The starting design is an antibody Fv set against NrdH-redoxin from Planctomycetota, with both variable domains touching the target.

Target sequence: MKVVLYSRKGCHLCENAEEMLLFHHPAAVTVDIDTAIELKQLYSLRVPVLVIDEQVALEGNFQEHEIVRCLKTLAK

Starting design: VH: DVQLQESGPSLVKPSQTLSLTCSVTGDSVTSDLWSWIRKFPGNRLEYMGYVSDTGSTNYNPSLKSRISITRDTSKNQYYLDLNSVTTEDTATYYCANRNFNYWGQGTLVTVSA VL: DIVLTQSPATLSVTPGNSVSLSCRASQSVGDDLHWYQQKSHESPRLLIKYANILESGIPSRFRGRGRGTRFRLSINSVETEDFGMYFCQQTYSFPPTFGGGTKLEIK

Structure prediction before any mutation:
Amino acid sequence: MKVVLYSRKGCHLCENAEEMLLFHHPAAVTVDIDTAIELKQLYSLRVPVLVIDEQVALEGNFQEHEIVRCLKTLAK
Amino acid sequence: DVQLQESGPSLVKPSQTLSLTCSVTGDSVTSDLWSWIRKFPGNRLEYMGYVSDTGSTNYNPSLKSRISITRDTSKNQYYLDLNSVTTEDTATYYCANRNFNYWGQGTLVTVSA
Amino acid sequence: DIVLTQSPATLSVTPGNSVSLSCRASQSVGDDLHWYQQKSHESPRLLIKYANILESGIPSRFRGRGRGTRFRLSINSVETEDFGMYFCQQTYSFPPTFGGGTKLEIK
Repeated sequence: MKVVLYSRKGCHLCENAEEMLLFHHPAAVTVDIDTAIELKQLYSLRVPVLVIDEQVALEGNFQEHEIVRCLKTLAK
Repeated sequence: DVQLQESGPSLVKPSQTLSLTCSVTGDSVTSDLWSWIRKFPGNRLEYMGYVSDTGSTNYNPSLKSRISITRDTSKNQYYLDLNSVTTEDTATYYCANRNFNYWGQGTLVTVSA
Repeated sequence: DIVLTQSPATLSVTPGNSVSLSCRASQSVGDDLHWYQQKSHESPRLLIKYANILESGIPSRFRGRGRGTRFRLSINSVETEDFGMYFCQQTYSFPPTFGGGTKLEIK
């Protein structure tokens, strides 16, 4: 299971999402969308964006219980 | 070639719900992020919110809980509902895609008693 | 919200001359700053994306530059079709915000 959080520096929602995500899934990878214009085109309005196995699972203002549900539902 | 077109009433009374439709052709409503933007008298533009390719929404905090953006994938349309309108909601309303490179023509909605 | 301040509010120019329009952000927006043209009774038209990338189909006389808090749109050799309103927009922080506009009019 590949877990990626797309985020941006200075984004409070992103910082909170990263903290909650890493607590439940320490292997998650955070990607700064400002490193590529293609990422900004996809995600600049939407950050933070949680992507699991290359599909968007959650975006924007999501809560810890939603993260836990997505991780549990997609775990094998 | 993507085209967007707004439709709905041009006159709404205060306290009612403003409801608009954006019809999308040349692309699927599920393949992009779709926005509502409005332009007030005096040329001030305000971003209202979006519905994403997955159906997620995000709204300008200035509109609080008055706004709802939804979509109908079978009709290839998305919608704006703005509750409890006042004369300050008089504006030209636009639909647009994720990168703002496709816009509808705009529709003027007047809120008046 | 990030406030974008455009100047001047109105710019009068004789066709054939060149102009530069200014947009200042209340905090850094990196290069997430875009420029639009809007003529009377028309929708906004994207000209420049990400500060300096020309949108497809836009004439090369339009040029954007800047980063952070200070941005400019240049129009070399203004043509009669260029008169109208110009808006900057940031997409760095939600919600996206727009500047108050610059009216480009014939002198």

Numbering runs sequentially along each chain. Target L45 lies among VH Y50, VH F100, VL T91 and VL P96. VH CDR-H2 makes polar contacts with target R46 and E59, while VL reaches target R8, K9 and the helical stretch from I37 to Q41. All structures and binding changes here are computational predictions, not experimental observations.

The first design makes the change VL F94W in CDR-L3, where the phenylalanine only grazes target L45. It is disfavored by the calculation. Tryptophan gets no better hold on L45, and although VL I53 now reaches target I37, VL P96 loses L45. The larger ring may displace its neighbors.

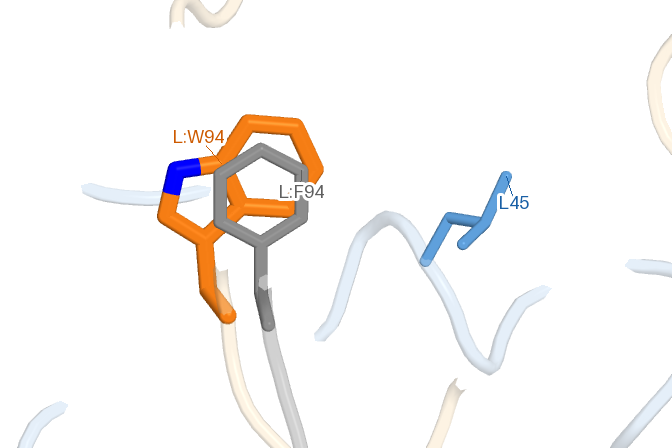
VL F94W beside target L45, with the old side chain gray, the new one orange and the target blue. The close-ups each come from a single predicted structure, whose polar contacts are dashed; the text follows the consensus of the predictions, so the two can differ.

VL Y50I replaces a CDR-L2 tyrosine lying across target I37, K40 and Q41. Predicted binding is about unchanged. Isoleucine keeps only I37, suggesting that this hydrophobic contact may be the useful part. The starting design remains the running best.

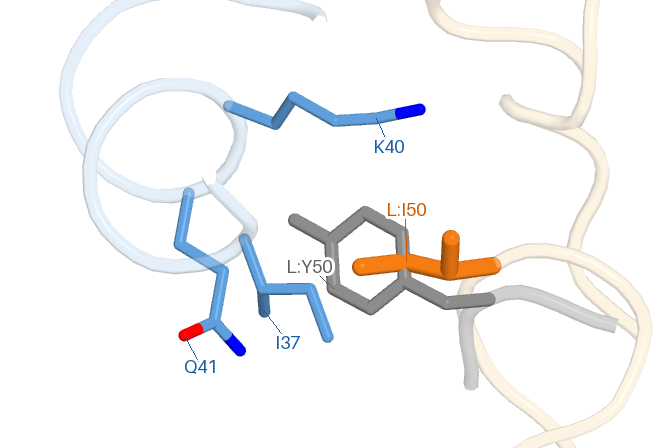
VL Y50I with target I37, K40 and Q41.

In CDR-H2, VH S52R replaces a serine hydrogen-bonded to target E59. The design comes out behind in the prediction. Arginine forms a salt bridge with E59 but also presses against the positive target R46, which loses its salt bridge to VH D53. Repulsion and the lost pairing probably outweigh the new one.

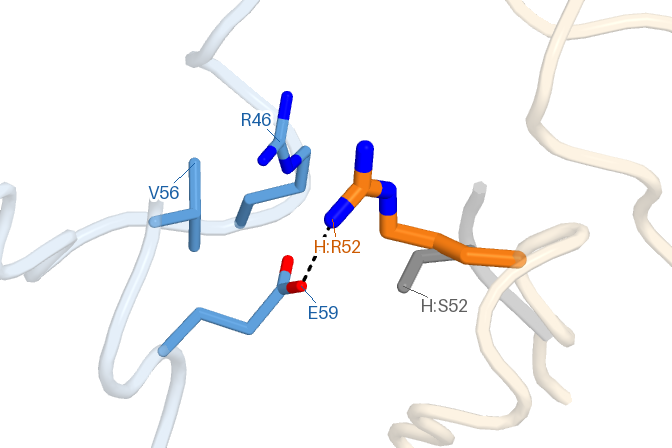
VH S52R with target R46, V56 and E59.

VL T91L changes a CDR-L3 threonine resting against target L45. This is predicted to improve binding, and the design becomes the running best. The leucine's backbone hydrogen-bonds to target R8, VH L33 takes up contact with L45, and VL D32 trades target K40 for a hydrogen bond to S44. The benefit seems to come from a resettled interface more than from direct side-chain contact.

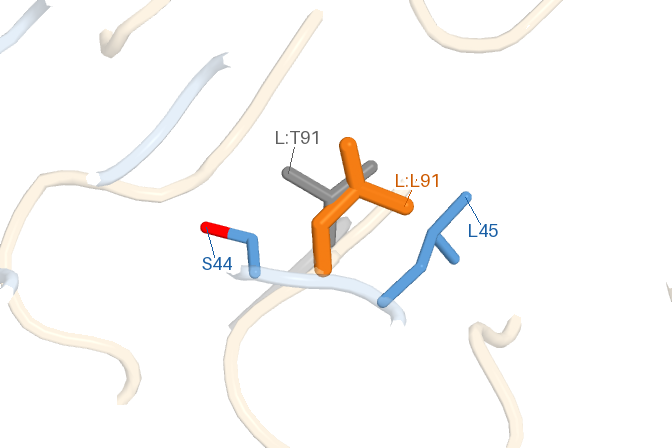
VL T91L with target S44 and L45.

VH N58, in CDR-H2, only brushes target L45, and the next change is VH N58R. The result is a predicted gain, carried forward alongside VL T91L. Arginine hydrogen-bonds to the backbone of target L45 and V47, probably because it is long enough to reach carbonyls that asparagine cannot.

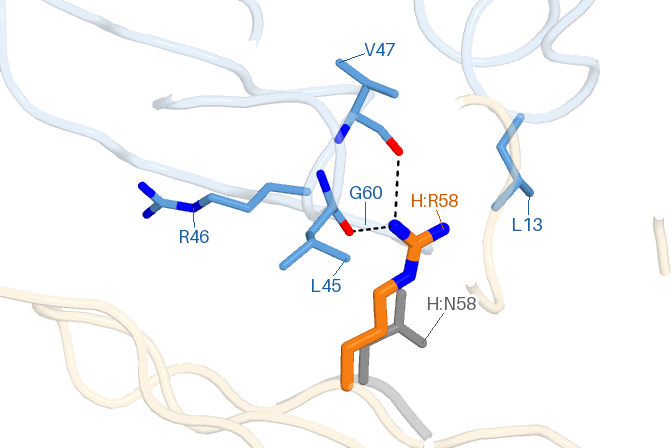
VH N58R with target L13, L45, R46, V47 and G60.

VL S93F alters a CDR-L3 serine that has no lasting contact with the target. The calculation favors it, so it joins VL T91L and VH N58R in the running best. The ring settles on target G10, where the absence of a side chain likely lets a nonpolar group lie close to the loop.

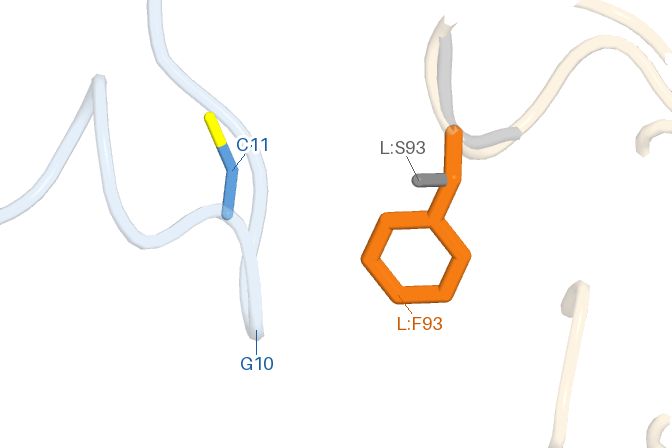
VL S93F with target G10 and C11.

VL L91I swaps the leucine, whose backbone bonds to target R8, for its isomer. The predicted loss is large. That bond survives, so it cannot account for the difference. VL D32 regains its salt bridge with target K40, and VL Y50 loses a hydrogen bond that it makes to the target Q41 backbone in the running best. Isoleucine, like the original threonine, branches next to the backbone, a shape that may fit poorly here.

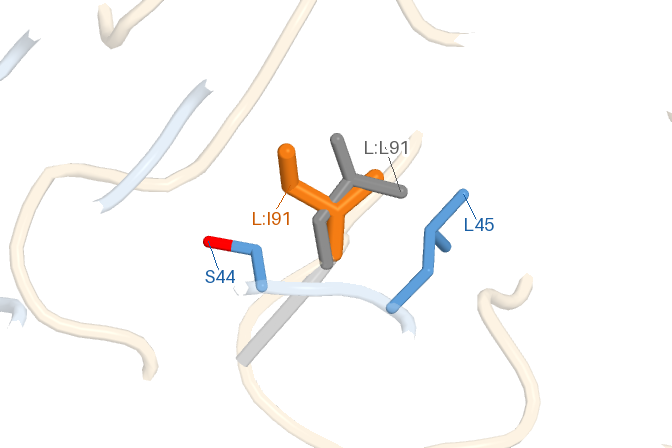
VL L91I with target S44 and L45.

VL F93L replaces the ring covering target G10. The prediction comes out about level, and phenylalanine stays. Leucine contacts the adjacent target C11 instead, so hydrophobic cover for this loop appears to matter more than aromaticity.

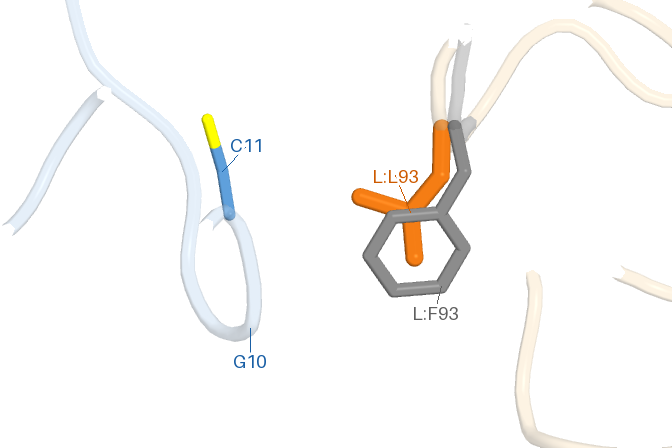
VL F93L with target G10 and C11.

VH R58K changes the arginine that bonds to the backbone of target L45 and V47 and, in the running best, also lies against G60. It is predicted to impair binding. Lysine keeps the charge and the backbone bonds but misses G60, which suggests that arginine's broad, flat tip adds useful contact.

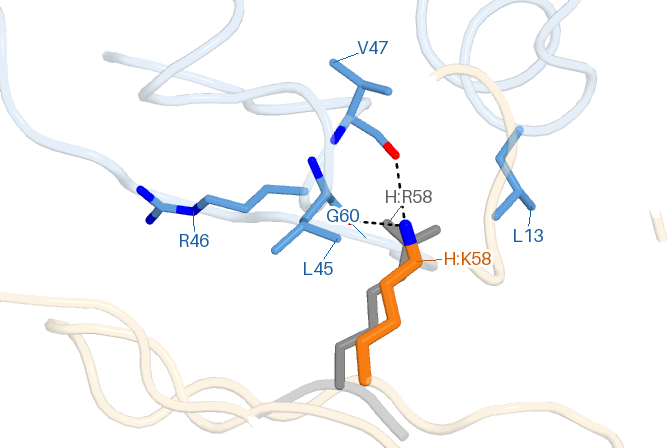
VH R58K with target L13, L45, R46, V47 and G60.

In CDR-L1, VL D32H replaces an aspartate that forms a salt bridge with target R8, hydrogen-bonds to S44 and sits near the like-charged D34. The design falls far behind in the prediction. Histidine hydrogen-bonds to R8 and D34 and touches K40, but the salt bridge and S44 bond are gone, and VL F93 leaves target G10. Pairing with R8 is probably worth much more than relieving repulsion from D34.

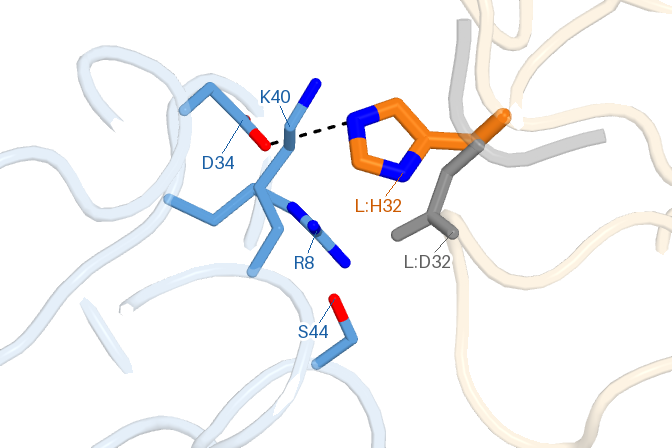
VL D32H with target R8, D34, K40 and S44.

The neighboring VL D31 pairs with target K40 and is also close to target D34. The change VL D31L is disfavored by the calculation. Leucine hardly reaches K40, and VL D32 takes up that salt bridge while losing target S44. Having a separate acid for each of the target's basic residues here seems preferable.

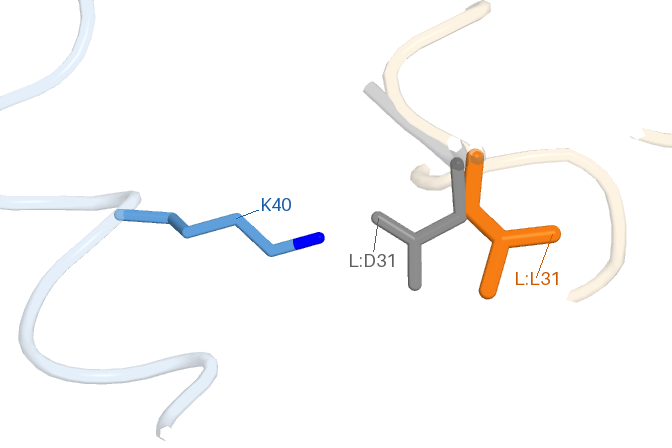
VL D31L with target K40.

VL Y92H acts on a CDR-L3 tyrosine that lies against target R8, bonds to it through its own backbone, and hydrogen-bonds to the K9 backbone. A predicted loss follows. Histidine preserves the R8 contacts but is probably too short to reach K9. The bonds from VL D32 to target S44 and VL Y50 to target Q41 also disappear.

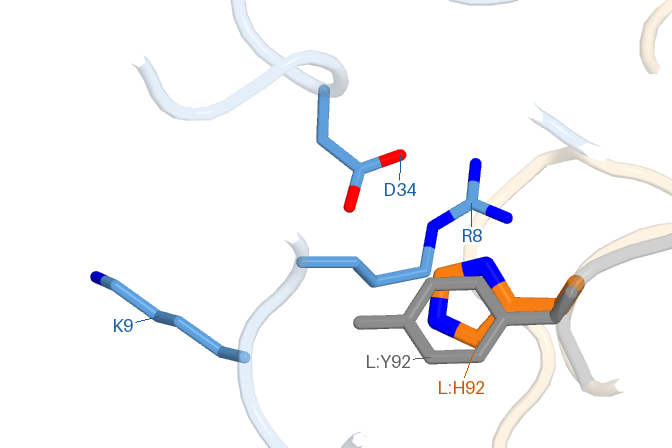
VL Y92H with target R8, K9 and D34.

VL F94G removes the side chain that skims target L45. The calculation strongly disfavors it. Glycine makes no persistent target contact, VH R58 slips off target G60, and VL F93 reaches C11. So light a contact with L45 hardly explains the size of the loss; the ring may brace the surrounding loops, while glycine adds flexibility.

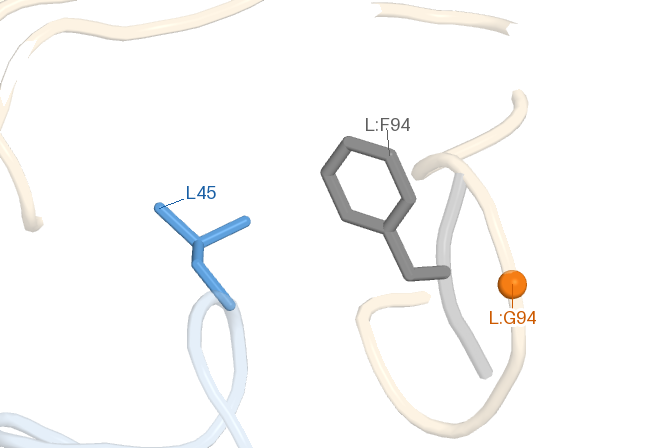
VL F94G with target L45.

VL F94H puts histidine in place of the same phenylalanine at the edge of target L45. Predicted binding holds roughly steady, and the running best is retained. Histidine touches L45 just as lightly. Taken with tryptophan and glycine, this points to a structural role for a medium-sized ring.

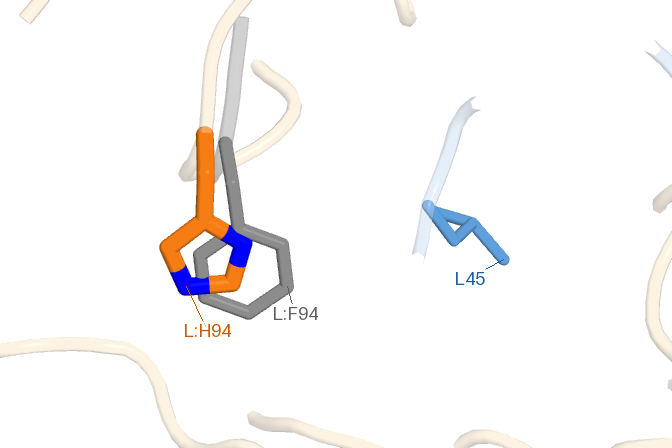
VL F94H with target L45.

VL Y92M replaces the tyrosine that engages target R8 and the K9 backbone. It comes out behind in the prediction. Methionine, like histidine, keeps the R8 contacts and loses the K9 bond, supporting the inference that the tyrosine hydroxyl matters.

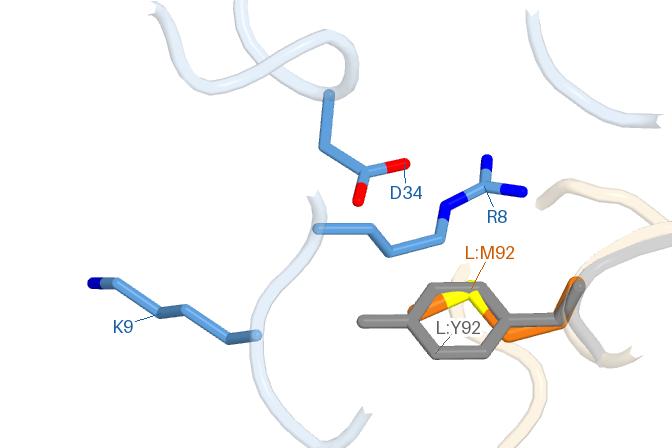
VL Y92M with target R8, K9 and D34.

The best design overall is VH N58R + VL T91L + VL S93F. It comes out far ahead of the start in the prediction, and its interface is modelled with confidence.

Final design: VH: DVQLQESGPSLVKPSQTLSLTCSVTGDSVTSDLWSWIRKFPGNRLEYMGYVSDTGSTRYNPSLKSRISITRDTSKNQYYLDLNSVTTEDTATYYCANRNFNYWGQGTLVTVSA VL: DIVLTQSPATLSVTPGNSVSLSCRASQSVGDDLHWYQQKSHESPRLLIKYANILESGIPSRFRGRGRGTRFRLSINSVETEDFGMYFCQQLYFFPPTFGGGTKLEIK

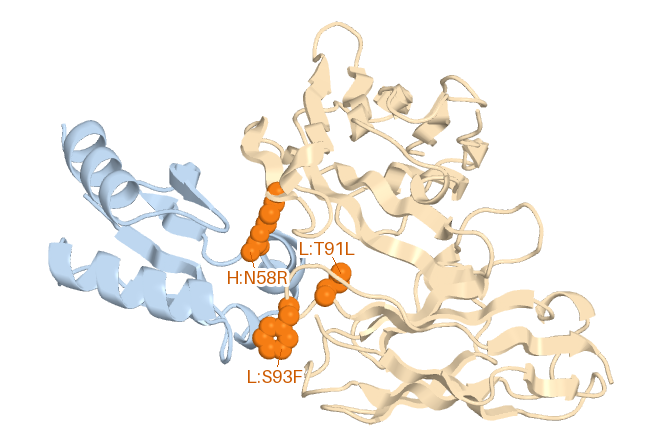
The whole final complex, with the target pale blue, the binder pale orange and the side chains that differ from the start as orange spheres.

Against this target, the predictions favor a nonpolar surround for L45, supplied by VH L33, VH Y50, VH F100 and VL P96, with arginine at VH 58 reaching the nearby target backbone and G60. The target loop from R8 to C11 is best met by tyrosine at VL 92 and phenylalanine or leucine at VL 93. Aspartates at VL 31 and VL 32 suit target K40 and R8 despite the nearby D34. Shape appears to count even where direct contact is light: leucine is preferred at VL 91, and phenylalanine or histidine at VL 94. VL 50 accepts tyrosine or isoleucine over target I37.

The predictions argue against removing either VL aspartate, giving up the bond to the target K9 backbone, or substituting lysine at VH 58. They also disfavor isoleucine at VL 91, glycine or tryptophan at VL 94, and arginine at VH 52, where it crowds target R46 and costs the salt bridge with VH D53.